# Side-chain changes in a minibinder against guanylate kinase

The target was guanylate kinase from *Desulfotalea psychrophila*.

Target sequence: MNKGKLFVISAPSGAGKTTILGRVMANVGRLNFSISHTTRTARPGEQDGVDYHFVEQEDFIEMQEKGIFLESAYVHKNYYGTSREAVMAQLSEGVDVVLDIDVQGATILMESASLPATYIFIAPPDLSVLEERLRKRGSDSEETIKLRMGNAAGEMLSSRKYDYLIVNDDLAQASTLLKSIIWAERAKSRRTPAGLPIKLVVE

Starting binder sequence: QAIKDLDKLFEEIDYLNKEEIKEKFKDLFKKYGADEVLDEDDFFFDGDFDDGPYGGASRMFSRQYRAFLDYVQSQ

Here is the predicted structure of the unmutated complex.
């Protein structure tokens, strides 16, 4: 059976994860984001079942107690969770799933070991490059930059737990490496680069 | 061509704030006549997607990147 693979991807703020994922996800078929549940109110333009499954906090907690979620977290005064059933449904159809979550959520998945996954960490070349990016953006106070740098240092140490490390020094190279990892995992599961089963006929 | 311009923008995007990103996409859309079909505000993600299981910014960006590629290819 040629099931899809779960890819868990984490990165510190400013490492370029959004850009790398945006580029790869737009160009690789049969590779979808997981649609998380959240208690956050939908923003204008967001659609239930497309961007998130928007639920009330009471319902979320009930789902959490029932073991519905592979992982869940309380972030910025809202709950987020990854549905086991939703992920398994895509994997069983031979679709690979990207779970774009922080180190906290990824650690929960690693420790539970309830579902096989490939863990990928995207890092800046070093902390000085990360700081340069944040400062050049000009949108953060000195206090915020110091906080983000401290958080990033801790997250980069946690990268040691991941299966793959991608250093984003060059966007094109980092994007190619991510795509290469996906293709390698597809081959390992006897699938083509397009994610379709390989039918090897031996006569 | 448009793919080269987009790739160049992506090389610098990590150094830009939200408003600068909007202006860059606005200029890009105008250059290729895409401003009648695509809105730079639709490319906007929350911008503070640092921690937690959020995926929203990456998903939104991926959709808009694909939409631009499709538009250019249809020309």
């Amino acid at each position: 059976m040629n099931k899809g693979k779960l890819f868990v991807i984490s990165a510190p703020s400013g490492a370029g994860k959004t850009t790398i994922l945006g580029r790869v996800m737009a160009n690789v078929g049969r590779l979808n984001f997981s649609i998380s549940h959240t208690t956050r109110t939908a923003r204008p333009g967001e659609q239930d079942g497309v961007d998130y499954h928007f639920v009330e906090q009471e319902d979320f907690i009930e789902m959490q107690e029932k073991g519905i979620f592979l992982e869940s977290a309380y972030v910025h005064k809202n709950y987020y969770g990854t549905s086991r059933e939703a992920v398994m449904a895509q994997l069983s159809e031979g679709v690979d799933v990207v779970l774009d979550i922080d180190v906290q959520g990824a650690t929960i998945l690693m420790e539970s070991a309830s579902l096989p996954a490939t863990y990928i960490f995207i890092a800046p070349p070093d902390l000085s490059v990360l700081e340069e990016r944040l400062r050049k953006r000009g949108s953060d106070s000195e206090e915020t930059i110091k906080l983000r740098m401290g958080n990033a240092a801790g997250e980069m140490l946690s990268s040691r737990k991941y299966d793959y490390l991608i250093v984003n020094d060059d966007l094109a190279q980092a994007s190619t490496l991510l795509k290469s990892i996906i293709w390698a995992e597809r081959a390992k599961s006897r699938r083509t680069p397009a994610g379709l089963p390989i039918k090897l006929v031996v006569e | 061509q448009a793919i080269k311009d987009l790739d160049k923008l992506f090389e610098e995007i990590d150094y830009l704030n939200k408003e600068e990103i909007k202006e860059k996409f606005k200029d890009l859309f105008k250059k290729y006549g895409a401003d009648e079909v695509l809105d730079e505000d639709d490319f906007f993600f929350d911008g503070d997607f640092d921690d937690g299981p959020y995926g929203g910014a990456s998903r939104m960006f991926s959709r808009q990147y694909r939409a631009f590629l499709d538009y250019v290819q249809s020309q």

All structures and outcomes below were computed rather than measured, and real binding may differ.

## Y15F and D46E

Carrying Y15F and D46E, the mutant was predicted to bind far less readily than the starting design, which remained the template (the best design so far). In helix 1, binder Tyr15 had rested against target Glu132, Arg133 and Lys136, while binder loop residue Asp46 had no stable partner. The mutant could not be placed reliably, so the contacts did not explain the loss.

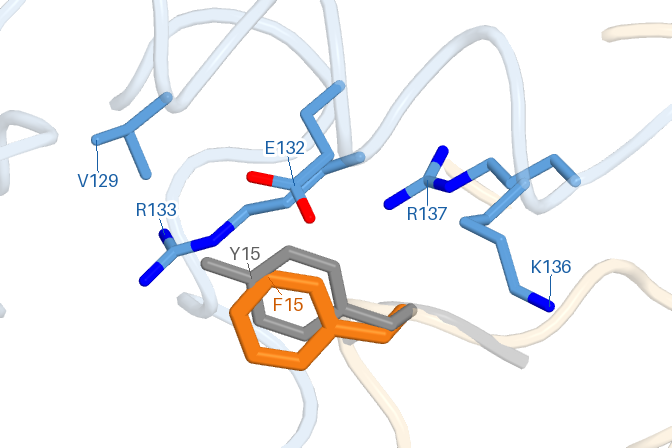
Y15F near target Glu132, Arg133 and Lys136, with the old side chain gray, the new one orange and target residues blue. Throughout, dashed lines are the polar contacts of just the one model drawn; some don't hold up in repeat predictions, and the text doesn't count them.

## I13L and D14N

With I13L and D14N, the modelled complex was about as stable as before, and the template stood. Binder Leu13 met target Thr19 as isoleucine had. Binder Asn14 kept the backbone hydrogen bond to target Arg137 but lost the packing and salt bridge with Arg133, suggesting that this charge pair was dispensable.

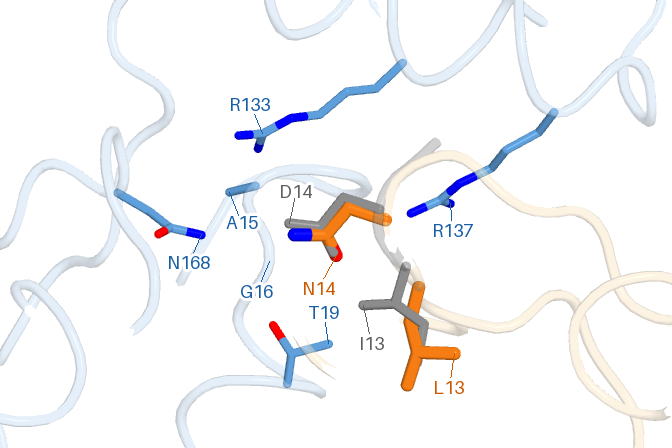
I13L and D14N near target Thr19, Arg133 and Arg137.

## L16P and R63I

In short, L16P with R63I gave far worse predicted binding and was discarded. Binder loop residue Leu16 had only grazed target Arg137, while Arg63 in binder helix 3 had formed a salt bridge with target Asp51. No dependable arrangement emerged for the mutant. Proline's rigid backbone or the missing charge could have been responsible.

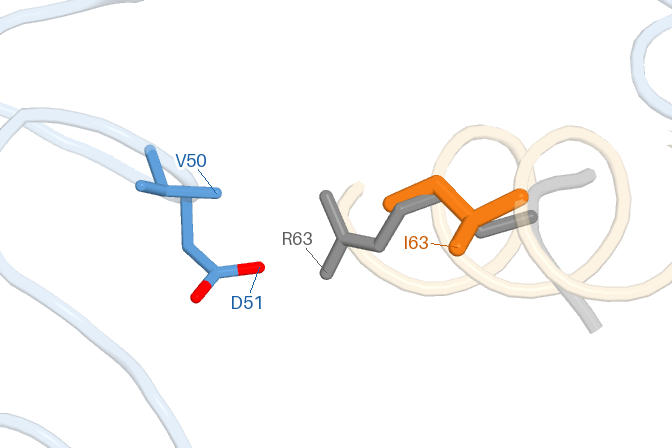
R63I near target Val50 and Asp51.

## Y15K

Against the template, Y15K was roughly equivalent in predicted binding and was not adopted. Binder Lys15 merely brushed target Lys136, giving up the ring's broader packing, and binder Asp14 lost its contacts with target Arg133 and Arg137. An aromatic residue therefore appeared unnecessary here.

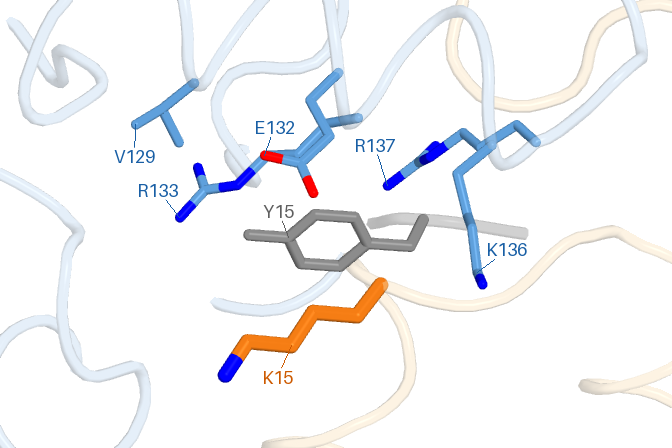
Y15K near target Glu132, Arg133, Lys136 and Arg137.

## D7E

The D7E change was about neutral for predicted binding, leaving the template in place. In helix 1, binder Glu7 preserved the salt bridge to target Arg23, whose flexible side chain could presumably reach an acid of either length.

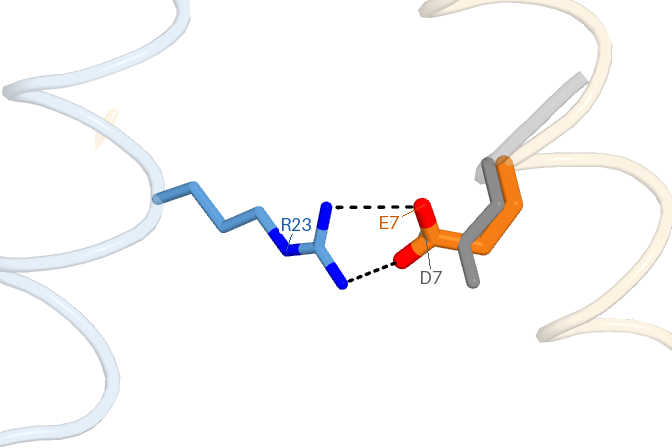
D7E beside target Arg23.

## F61L

Bearing F61L, the binder was predicted to bind far more readily and became the template. In helix 3, binder Leu61 lay against target Thr18 and Thr19, as phenylalanine had. The differences arose elsewhere: binder Asp14 gained packing and a hydrogen bond with target Thr19 but lost its salt bridge to Arg133. Binder Glu11 replaced Phe10 against target Leu171, and binder Asn17 lost its hydrogen bond to target Arg137. The smaller side chain may have let helix 1 settle more comfortably around target Thr19.

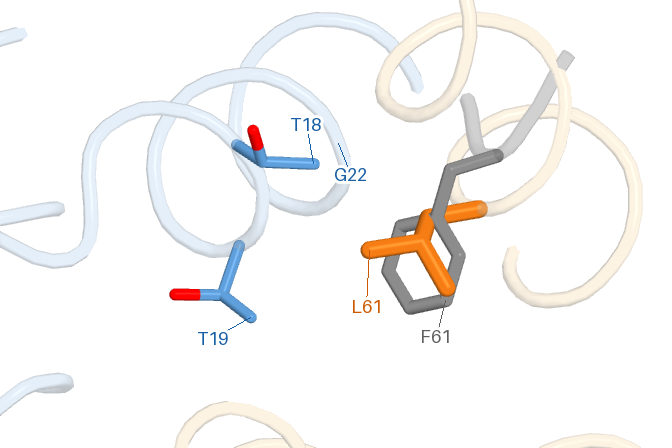
F61L near target Thr18, Thr19 and Gly22.

## E11N

After E11N, the computed complex held about as well as before, and the change was dropped. Binder Glu11 had leaned on target Leu171, which the shorter asparagine scarcely reached, so this helix 1 contact seemed to contribute little.

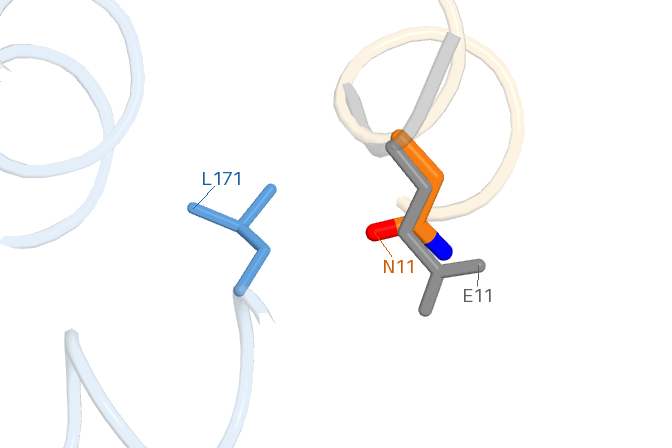
E11N beside target Leu171.

## F49I

The prediction for F49I was better binding, and it joined F61L in the template. Binder loop residue Ile49 kept the packing and backbone hydrogen bond with target Thr18 but gave up the ring's contact with Arg137. Binder Phe10 now met target Thr19 and Gly22, and binder Asn17 regained its bond to the backbone of target Arg137, although salt bridges to target Arg40 and Arg137 disappeared. A compact hydrophobic residue again seemed to fit better beside target Thr18.

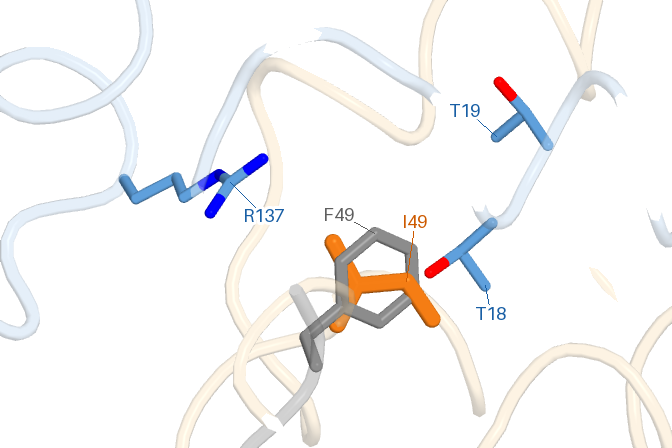
F49I near target Thr18, Thr19 and Arg137.

## D14V and G55W

Compared with the template, the D14V and G55W mutant was far weaker in predicted binding and was rejected. Binder Val14 could not hydrogen-bond to target Thr19. In the loop, binder Trp55 traded glycine's backbone bond to target Asp100 for a bond to the Val98 backbone, and pressed against target Phe33, Ser36, Leu99 and Asp100. Its bulk may have displaced the loop, since binder Tyr54 lost contact with target Ile101, but neither change was tested alone.

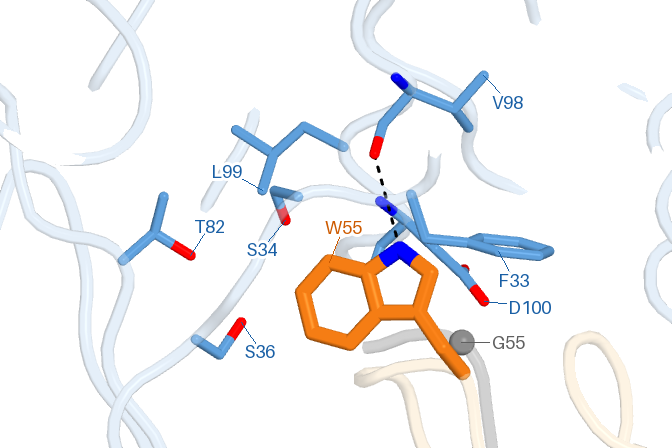
G55W near target Phe33, Ser36, Val98, Leu99 and Asp100.

## D7E

On this template, the D7E change made little difference to expected binding and was not kept. Binder Glu7 added packing to the existing salt bridge with target Arg23, without evident benefit.

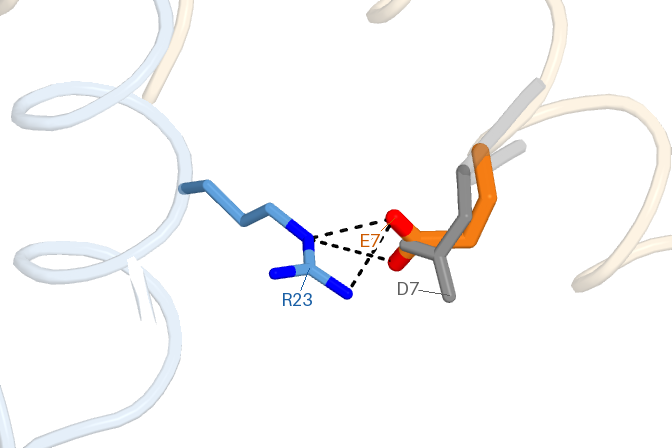
D7E and target Arg23.

## D48N and D50G

With D48N and D50G in its loop, the binder was predicted to bind far less readily, so the template stood. Binder Asn48 removed a like-charge approach to target Asp140 and hydrogen-bonded to Ser139. Binder Gly50, however, offered only a backbone bond to target Ser13, where aspartate had hydrogen-bonded to target Gly14 and Thr18 and paired with Arg137. Losing that network was the likelier cause, though it was not isolated.

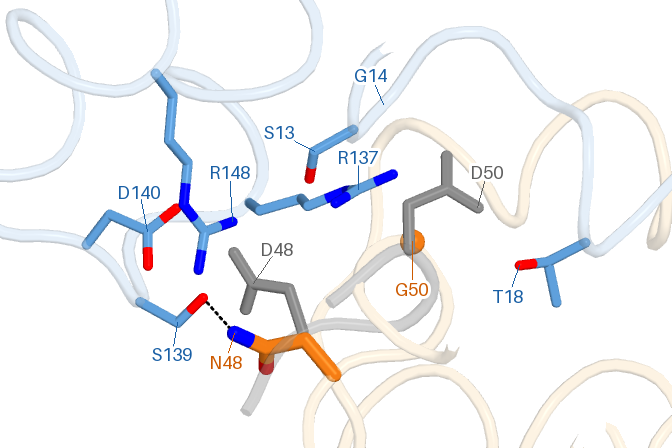
D48N and D50G near target Ser13, Gly14, Thr18, Arg137, Ser139 and Asp140.

## Y15W

Following Y15W, the predicted strength of the complex stayed much the same, and the template was retained. Binder Trp15 covered target Glu132, Arg133 and Lys136 as tyrosine had, so the larger ring found no new partner.

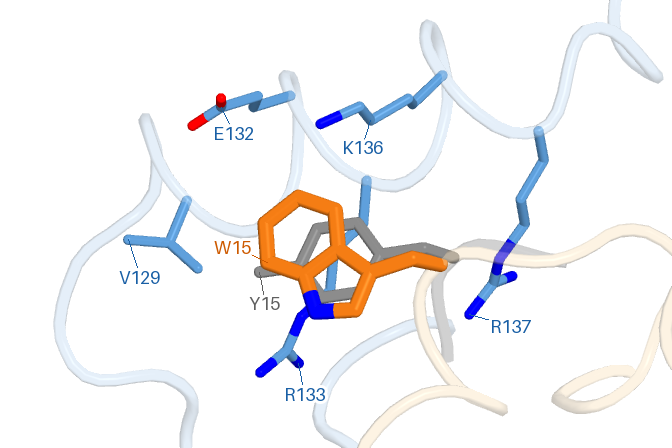
Y15W near target Glu132, Arg133 and Lys136.

## F44V and D50Y

In brief, F44V with D50Y gave worse predicted binding and was set aside. Binder loop residue Val44 exchanged packing against target Arg43 for a backbone hydrogen bond. Binder Tyr50 lay against target Arg137 and bonded to Thr18 through its own backbone, but lacked aspartate's salt bridge and its bond to target Gly14. This again suggested a preference for a small acid, although F44V may have contributed.

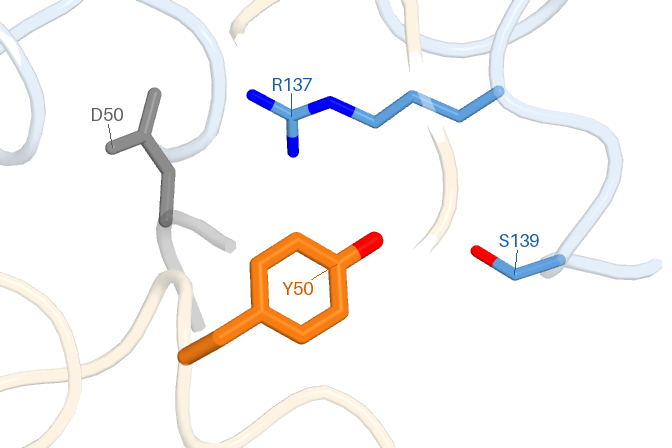
D50Y near target Arg137 and Ser139, with the old binder superimposed on the new pose.

## F44E and G56E

Relative to the template, F44E with G56E was stronger in predicted binding, and both changes were carried forward. Binder Glu44 replaced the ring's packing against target Arg43 with a backbone hydrogen bond. In helix 3, binder Gly56 had hardly reached target Tyr52, whereas Glu56 made a backbone bond to it and salt bridges with target Arg40 and Arg43. These charge pairs plausibly outweighed repulsion from nearby target Glu46, though the gain could not be assigned to either change. Binder Asp50 also gained a bond to the backbone of target Ala15 while losing its salt bridge with Arg137.

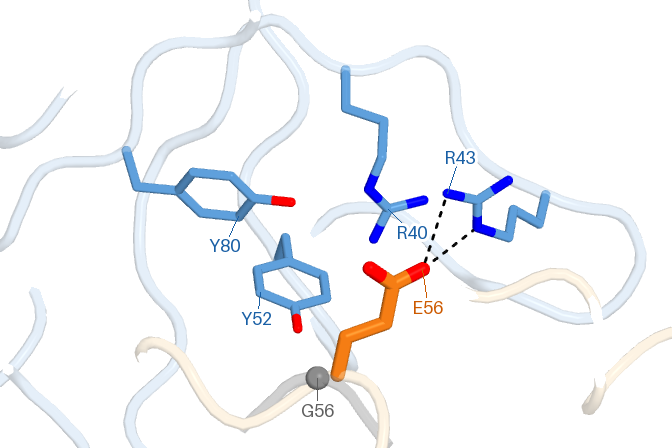
G56E near target Arg40, Arg43, Tyr52 and Tyr80.

## D41I and S62A

The D41I and S62A changes greatly hurt predicted binding and were discarded. Binder loop residue Asp41 had rested on target Pro44, while Ser62 in binder helix 3 had touched target Gly22 and hydrogen-bonded to the Ala26 backbone. Both changes removed polar groups, but the mutant's placement was too uncertain to reveal a cause.

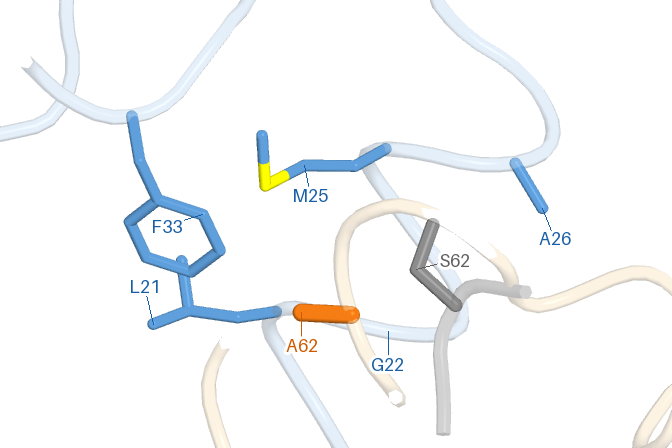
S62A near target Gly22, Met25 and Ala26.

## D7E

Given D7E, the binder was expected to bind about as readily as the template, which was kept. Binder Asp7 now made only glancing contact with target Arg23. The longer glutamate restored the salt bridge, which again seemed to matter little.

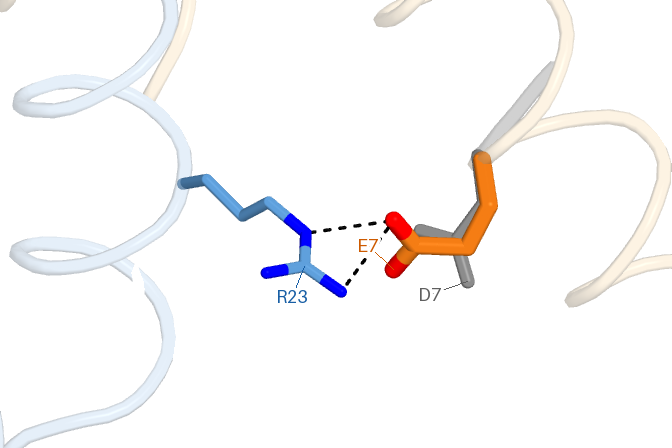
D7E next to target Arg23.

## The resulting design and the target's preferences

The best design combined F44E, F49I, G56E and F61L. It was predicted to bind far better than the starting design, through a confidently modelled interface.

Final binder sequence: QAIKDLDKLFEEIDYLNKEEIKEKFKDLFKKYGADEVLDEDDFEFDGDIDDGPYGEASRMLSRQYRAFLDYVQSQ

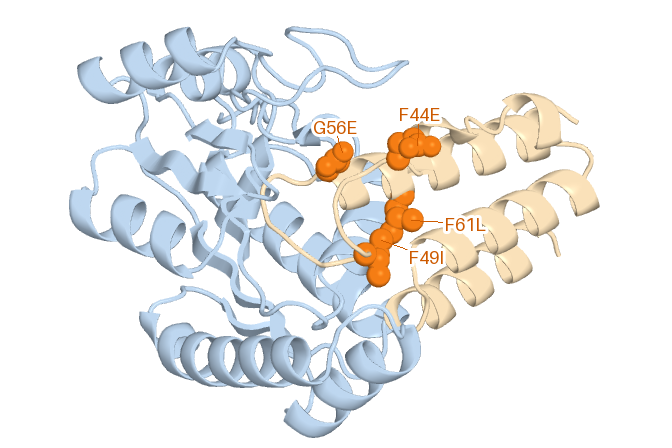
The whole final complex, with the target pale blue, the binder pale orange and side chains differing from the start as orange spheres.

The predictions most clearly favored aliphatic side chains over phenylalanine at binder positions 49 and 61, against target Thr18 and, for position 61, Thr19. Paired changes further suggested an aspartate at binder position 50, bonding to the target's backbone between Ser13 and Thr18, and glutamates at 44 and 56, near target Arg43. Binder Tyr54, Ser58 and Arg59 also carried much of the modelled interface but were never varied.

Binder positions 7, 11, 13 and 15 tolerated some substitution without predicted gain. The predictions disfavored mutants that replaced binder Asp50, put bulk at Gly55, introduced proline at 16 alongside R63I, or made Asp41 and Ser62 nonpolar. Even the conservative pairing of Y15F and D46E fared poorly. Each of these warnings came from a double mutant, so none established the cost of a single change.